Target, a methylmalonyl-CoA mutase subunit: MAQKTIHRIKILVAKLGLDGHDRGALVLCQAFRDAGMEVIYSGLFATPTRIAKIVEDEDVDAVALSLLNGAHLTLFPRVVKELKKKGIRDVLIVGGGVIPEDDKKPLEKAGITGNFGPGTTLSTIVNHISKNVRKLRRK

Starting binder: PTLAEWSDRFLAFLVFMPQFQPLYDYYRRYMRTGDAGETLRAIERAAREAARYDGQAHRLLEEFARNLRELAQ

Folding the sequences together gives this model.
């Protein structure tokens, strides 16, 4: 059998701000690994600038932004802004956290997709990433 | 639900609910041993605790416990 090169989805799991809880991020990283993705974890307390640097340096396909303290309307769009400053536009940005329904449309307009919360499933998150990275690659 | 469906929802809940993330250690033991007893009891305790301050977490944890109880029969 010929060796096939299949470009694995490379995803950055990013913990933004002063959120010191990393066990949830580890669960998410494992779900992404189980789905066949290559996973990079930002560590705790990532800033939008640091996230954009990692995306640039590692050439990731997607960023999963995790923030549990309510500052998502400020910090998630700031990540998008930092990526645009670097000329990066082919990266899927996925939001997650306790996100009120009224906040989802502004986040979508700012380029943050998914915006998943505690009522979702891991499969829903994984499928969102897989589907939408494939769409970006076919452009 | 099947065990896979239950796990899919339960683990997503833990991702977004930091105060309940210690339940992950019980979940891992359940997956390793096949014995749901400790995990079920831990979820039931967490549901009782959540009733004091988070009605949505309380309801989800009650549902997780009820469904796990059915799976373990």
């Amino acid at each position: 059998m010929a060796q096939k090169t299949i470009h694995r989805i490379k995803i950055l799991v990013a913990k933004l701000g002063l959120d010191g809880h990393d066990r949830g991020a580890l669960v998410l990283c494992q779900a992404f690994r189980d789905a066949g993705m290559e996973v990079i974890y930002s560590g705790l307390f990532a800033t939008p600038t640091r996230i954009a640097k990692i995306v640039e340096d590692e050439d990731v396909d997607a960023v999963a932004l995790s923030l549990l303290n309510g500052a998502h309307l400020t910090l998630f769009p700031r990540v998008v802004k930092e990526l645009k400053k670097k000329g990066i536009r082919d990266v899927l940005i996925v939001g997650g956290g306790v996100i009120p329904e009224d906040d989802k449309k502004p986040l979508e307009k700012a380029g943050i997709t998914g915006n998943f919360g505690p009522g979702t499933t891991l499969s829903t998150i994984v499928n969102h990433i897989s589907k939408n990275v494939r769409k970006l690659r076919r452009k | 639900p099947t065990l896979a469906e239950w796990s899919d929802r339960f683990l997503a809940f833990l991702v977004f609910m930091p105060q309940f993330q210690p339940l992950y250690d019980y979940y891992r033991r359940y997956m390793r041993t096949g014995d749901a007893g400790e995990t079920l009891r831990a979820i039931e305790r967490a549901a009782r605790e959540a009733a004091r301050y988070d009605g949505q977490a309380h309801r989800l944890l009650e549902e997780f416990a009820r469904n796990l109880r059915e799976l373990a029969q």

All structures and binding outcomes here are computed predictions, with no measurements behind them.

## Design 1: Q21D

Gln21, in the binder's second helix, lay against target Arg23 and hydrogen-bonded to the backbone of target Gly24. Once Q21D was made, binding was expected to increase greatly relative to the starting binder. Asp21 kept the Arg23 contact and gave up the hydrogen bond. A negative charge beside arginine may have helped, although no salt bridge was seen between them. This became the working design.

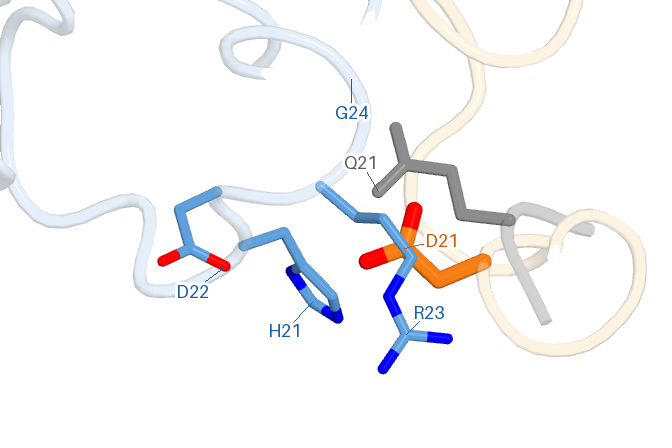
Q21D with target His21, Asp22, Arg23 and Gly24, showing the old side chain in gray, the new one in orange and target residues in blue. Dashes in these pictures mark polar contacts in a single prediction; the description keeps to bonds found in a majority of the models.

## Design 2: P1M, L14F and Q56T

Binder Pro1 had no lasting target contact, Leu14 in the first helix grazed target Gly24, and Gln56 in the fourth helix grazed target Pro118. This variant's predicted binding was stronger than that of the working design, and all three changes were carried forward.

Thr56 now rested against Pro118, while Met1 stayed free of the target and Phe14 still only brushed Gly24. Binder Asp8, Leu11 and Ala12 lost packing with target Thr121, Val27 and Thr120, respectively. The compact threonine may have suited the proline ring, but this design alone could not apportion the credit.

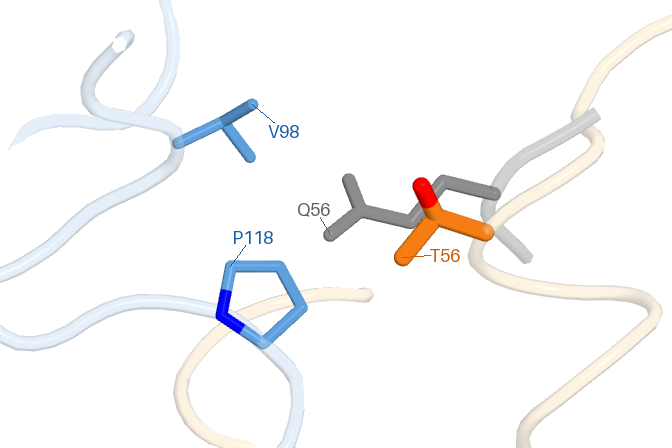
Q56T with target Val98 and Pro118.

## Design 3: A12H

Ala12, in the binder's first helix, sat against target Thr121 and Leu122. With A12H, predicted binding worsened sharply. The binder could not be placed reliably, so its new contacts were unknown. The helix probably ran too close to the target here to accommodate a ring in place of a methyl group. Ala12 was kept.

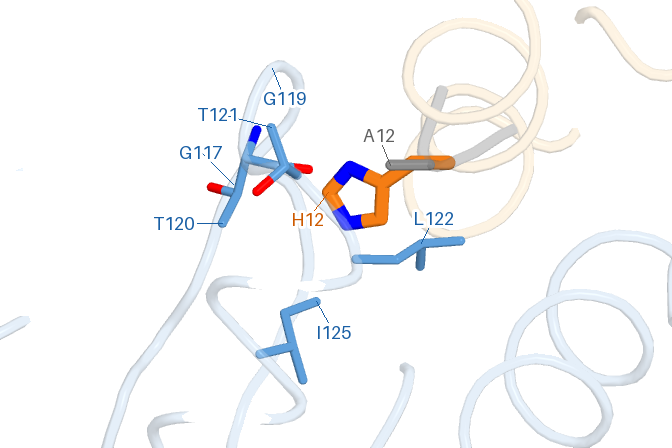
A12H with target Gly117, Gly119, Thr120, Thr121, Leu122 and Ile125.

## Design 4: F16S

Phe16, at the end of the binder's first helix, touched target Gly96, Gly97, Phe116, Gly117, Pro118 and Thr120. With F16S in place, binding was expected to fall far below that of the working design, and the change was dropped. No trustworthy model of the complex emerged. Glycines leave backbone exposed for a flat ring to lie against, and a small, polar serine presumably could not cover that surface.

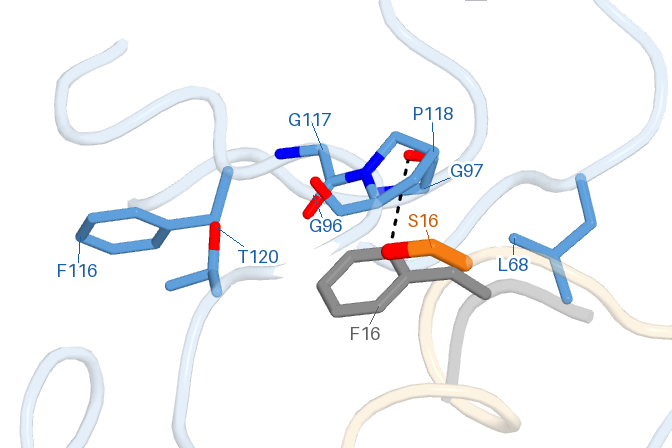
F16S with target Leu68, Gly96, Gly97, Phe116, Gly117, Pro118 and Thr120.

## Design 5: D8W

Asp8, in the binder's first helix, nestled against target Leu122 and Ser123, hydrogen-bonding to both backbones and to the serine side chain. The D8W variant's computed binding was far weaker than that of the working design, and its position on the target was uncertain. Those target residues begin a helix, where exposed backbone NH groups favor a short, negatively charged acceptor. Tryptophan probably could not provide this cap, and Asp8 stayed.

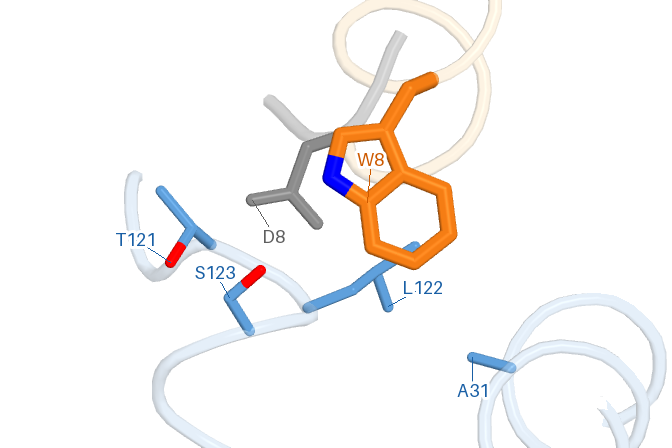
D8W with target Ala31, Thr121, Leu122 and Ser123.

## Design 6: L11I, Y24H and L60I

These changes spanned three binder helices: Leu11 touched target Leu122, Tyr24 touched target Arg23, and Leu60 touched target Pro118 and Gly119. Modelled binding with the trio worsened greatly, and none was kept. There was no dependable structure to inspect. Isoleucine's branch near the backbone may have fitted poorly, or histidine may have covered less of the arginine than tyrosine did, but the effects could not be separated.

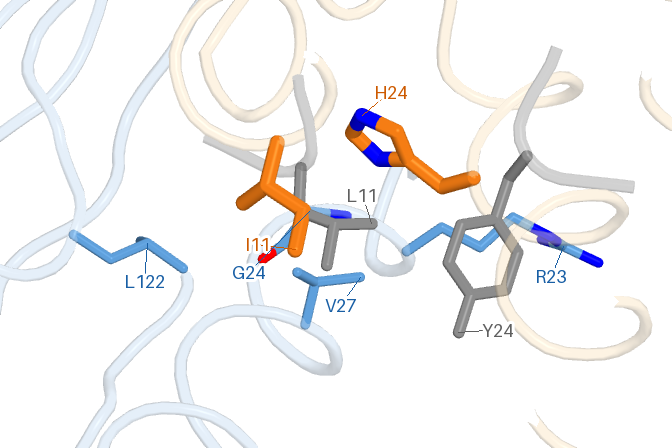
Y24H and L11I with target Arg23, Gly24, Val27 and Leu122.

## Design 7: D8Y

This change replaced binder Asp8, the hydrogen-bonding partner of target Leu122 and Ser123, with tyrosine. Once D8Y was introduced, binding was expected to decrease steeply relative to the working design, which remained as it was. The bound arrangement was unresolved. Tyrosine can form hydrogen bonds, but its uncharged hydroxyl probably reached too far to stand in for the aspartate.

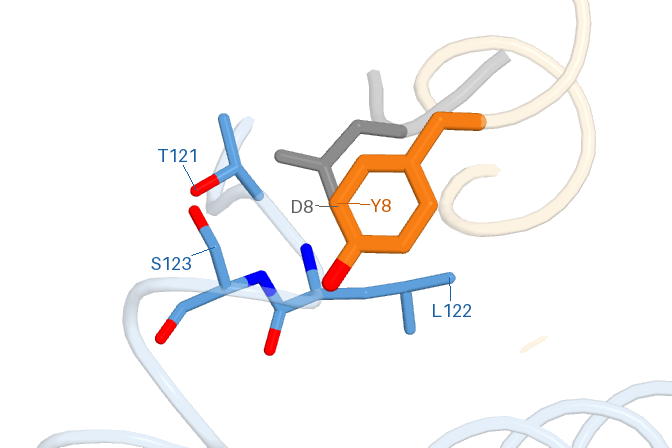
D8Y with target Thr121, Leu122 and Ser123.

## Design 8: D21Y, D25P and R28K

In the binder's second helix, Asp21 lay against target Arg23. Binder Asp25, salt-bridged to that arginine at the start, now only skimmed it, and binder Arg28 had no persistent target contact. This variant's predicted binding was on par with that of the working design, and it was not adopted.

Tyr21 still met Arg23, while Pro25 and Lys28 had no stable target partner. Binder Val15 and Tyr24 lost their contacts with target Gly24 and Arg23, respectively. Unless the changes offset one another, negative charge here was dispensable, so charge alone may not explain the earlier result with Q21D.

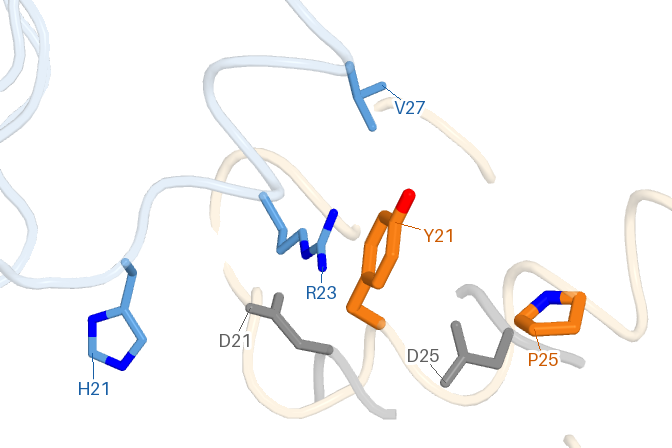
D21Y and D25P with target His21, Arg23 and Val27.

## Design 9: D8N, A12W and F16N

Along the binder's first helix, Asp8 bonded to target Leu122 and Ser123, Ala12 met target Thr121 and Leu122, and Phe16 covered the target's glycine-rich patch. With all three changed, predicted binding worsened severely, and the design was set aside without a credible bound structure. Lost charge, crowding at position 12 and removal of the aromatic ring were all plausible causes, though none was isolated here.

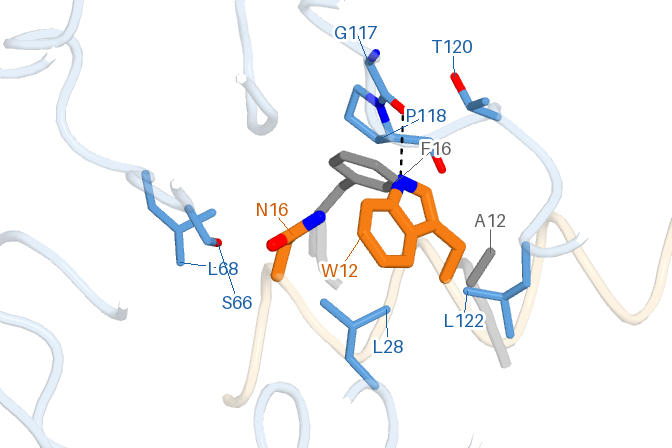
F16N and A12W with target Leu28, Ser66, Leu68, Gly117, Pro118, Thr120 and Leu122.

## Design 10: M17R

Met17, in the loop after the binder's first helix, leaned on target Pro118. Once M17R was made, binding was expected to drop far below that of the working design. Where the arginine would sit could not be established. Binder Phe16, Thr56 and Leu60 also gathered around Pro118, so the change may have forced a charge into a largely nonpolar cluster. Met17 was retained.

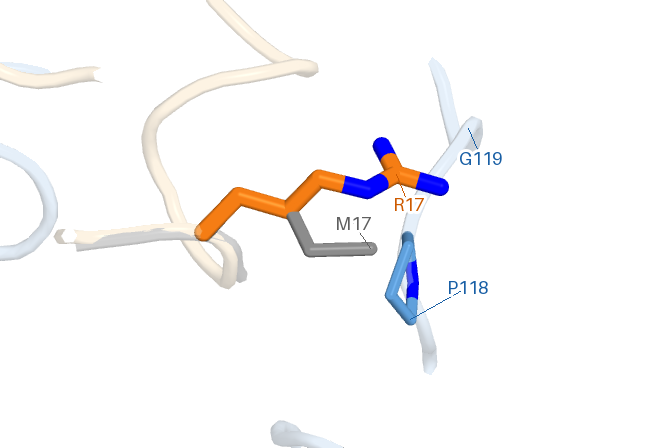
M17R with target Pro118 and Gly119.

## Design 11: G55E

Gly55, in the binder's fourth helix, had no consistent contact with the target. The G55E variant's modelled binding was stronger than that of the working design, and the change was carried forward. Glu55 made no regular contact either, so the contacts did not explain the gain. Glutamate favors helices more than glycine does and may have steadied the one bearing binder Thr56 and Leu60.

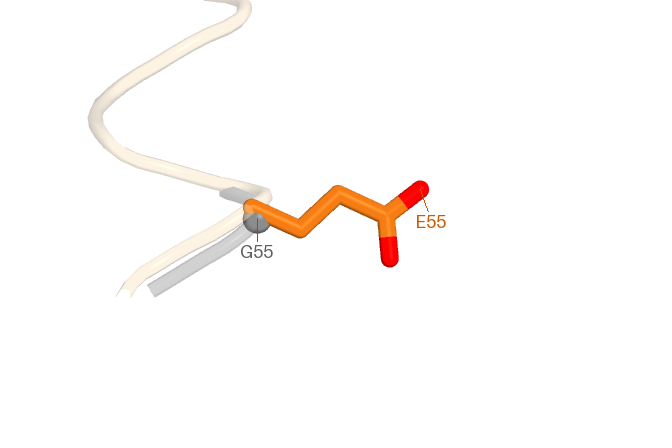
G55E, with no target residue near enough to be drawn.

## Design 12: F16W, M17I and P18N

Binder Phe16 covered the target's glycine-rich patch, and in the following binder loop Met17 touched target Pro118 while Pro18 touched target His21 and Leu68. Computed binding with these changes worsened greatly, and they were discarded. The complex was too uncertain to show new contacts. An oversized ring, a branched side chain at position 17 or the loss of proline's rigidity could each have disturbed the fit.

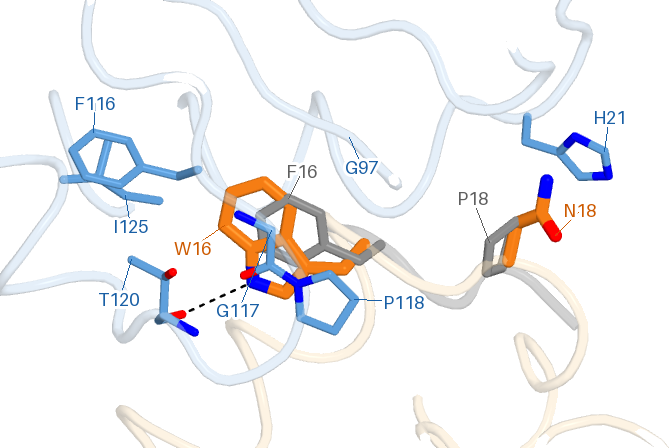
F16W and P18N with target His21, Gly97, Phe116, Gly117, Pro118, Thr120 and Ile125.

## Design 13: D8Q

By now binder Asp8 hydrogen-bonded to target Thr121 as well as Leu122 and Ser123. With D8Q in place, binding was expected to decrease sharply relative to the working design, so Asp8 remained. Gln8 still touched Leu122 but made none of the hydrogen bonds, and binder Leu11 shifted from target Leu122 to Val27. Polarity alone thus seemed insufficient, probably because glutamine is longer than aspartate and uncharged.

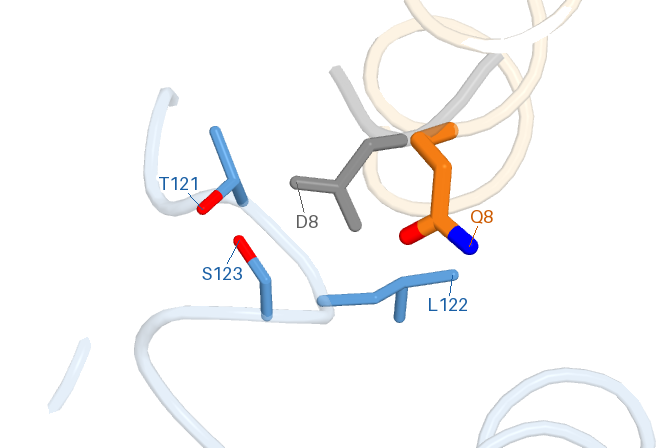
D8Q with target Thr121, Leu122 and Ser123.

## Design 14: V15S

Val15, in the binder's first helix, fitted against target Gly24 and Leu28. The V15S variant's predicted binding was much weaker than that of the working design, and it was not kept. Ser15 traded that packing for a hydrogen bond to the Gly24 backbone. Binder Phe16 lost target Gly96, while binder Arg9 picked up target Thr121. The new bond apparently could not repay the loss of nonpolar contact.

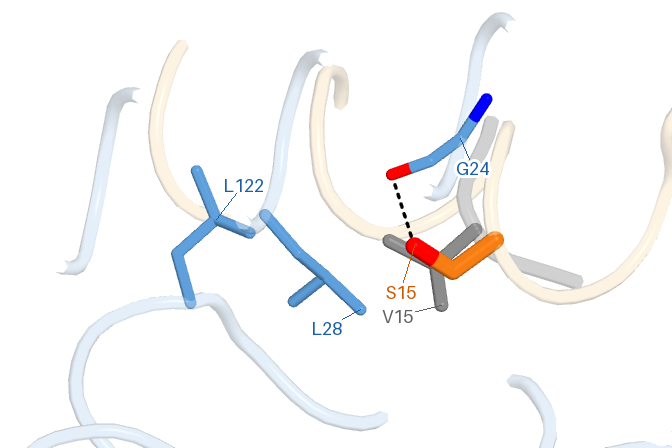
V15S with target Gly24, Leu28 and Leu122.

## Design 15: F14L

Binder Phe14 made only glancing contact with target Arg23 and Gly24, and this change restored the starting leucine. With F14L, predicted binding worsened, so Phe14 stayed. Leu14 brushed Gly24 alone, while binder Arg9, Ala12 and Val15 gained contacts with target Thr121, Thr120 and Val27, respectively. These contacts did not readily explain the decline, but the reversal suggested that L14F had contributed in Design 2.

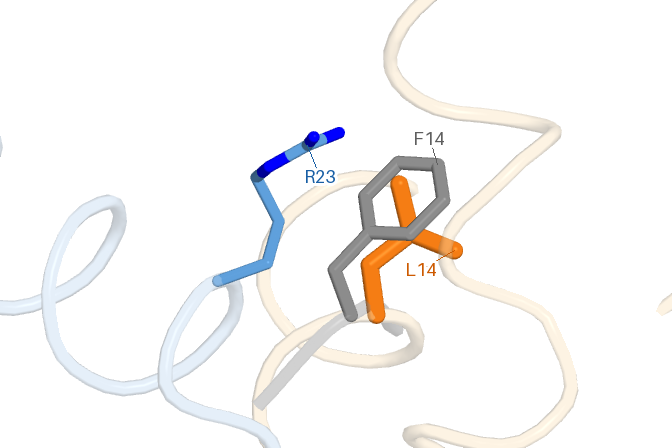
F14L with target Arg23.

## Design 16: D8P

Binder Asp8 hydrogen-bonded to target Thr121, Leu122 and Ser123, including a bond between its own backbone and that of Leu122. Once D8P was made, binding was expected to fall steeply relative to the working design, and the change was rejected. No reliable placement was found. Proline lacks both a carboxylate and a backbone NH, so it probably broke this network and may also have distorted the binder's helix.

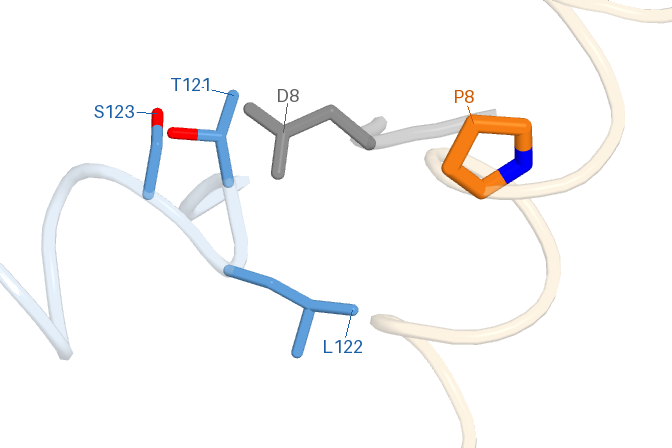
D8P with target Thr121, Leu122 and Ser123.

## The final design

Design 11 was the best overall, carrying P1M, L14F, Q21D, G55E and Q56T. It was predicted to bind far better than the starting binder, and its interface was modelled with confidence.

Final sequence: MTLAEWSDRFLAFFVFMPQFDPLYDYYRRYMRTGDAGETLRAIERAAREAARYDETAHRLLEEFARNLRELAQ

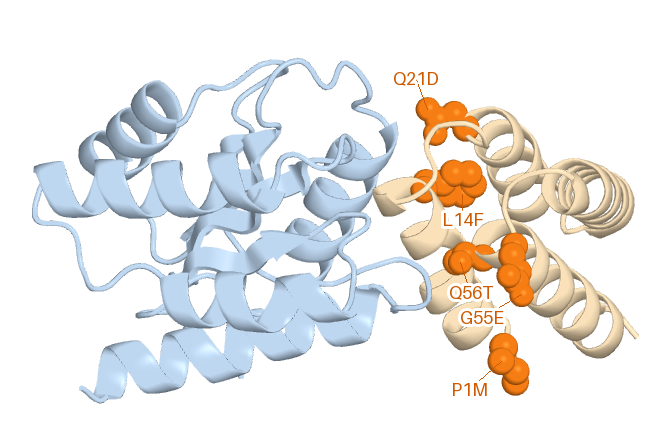
The final complex, with the target in pale blue, the binder in pale orange and side chains that differ from the start as orange spheres.

## What the target wants from a binder

The predictions favor keeping the binder's first helix as the core of the interface. They favor aspartate at position 8 to bond with target Thr121 through Ser123, a small alanine at 12, a nonpolar valine at 15 against target Gly24 and Leu28, and phenylalanine at 16 over the glycine-rich loops. In the adjoining binder loop, they favor methionine over arginine at 17, beside target Pro118. Binder Leu11, Pro18, Tyr24, Thr56 and Leu60 also line the interface, but were changed only in groups, so their individual importance remains open.

Around this core, the predictions prefer phenylalanine to leucine at binder position 14, glutamate to glycine at 55, and aspartate to glutamine at 21, where tyrosine was also tolerated in combination. They argue against replacing Asp8, adding bulk at 12, or putting small polar side chains at 15 or 16, even where a new hydrogen bond forms.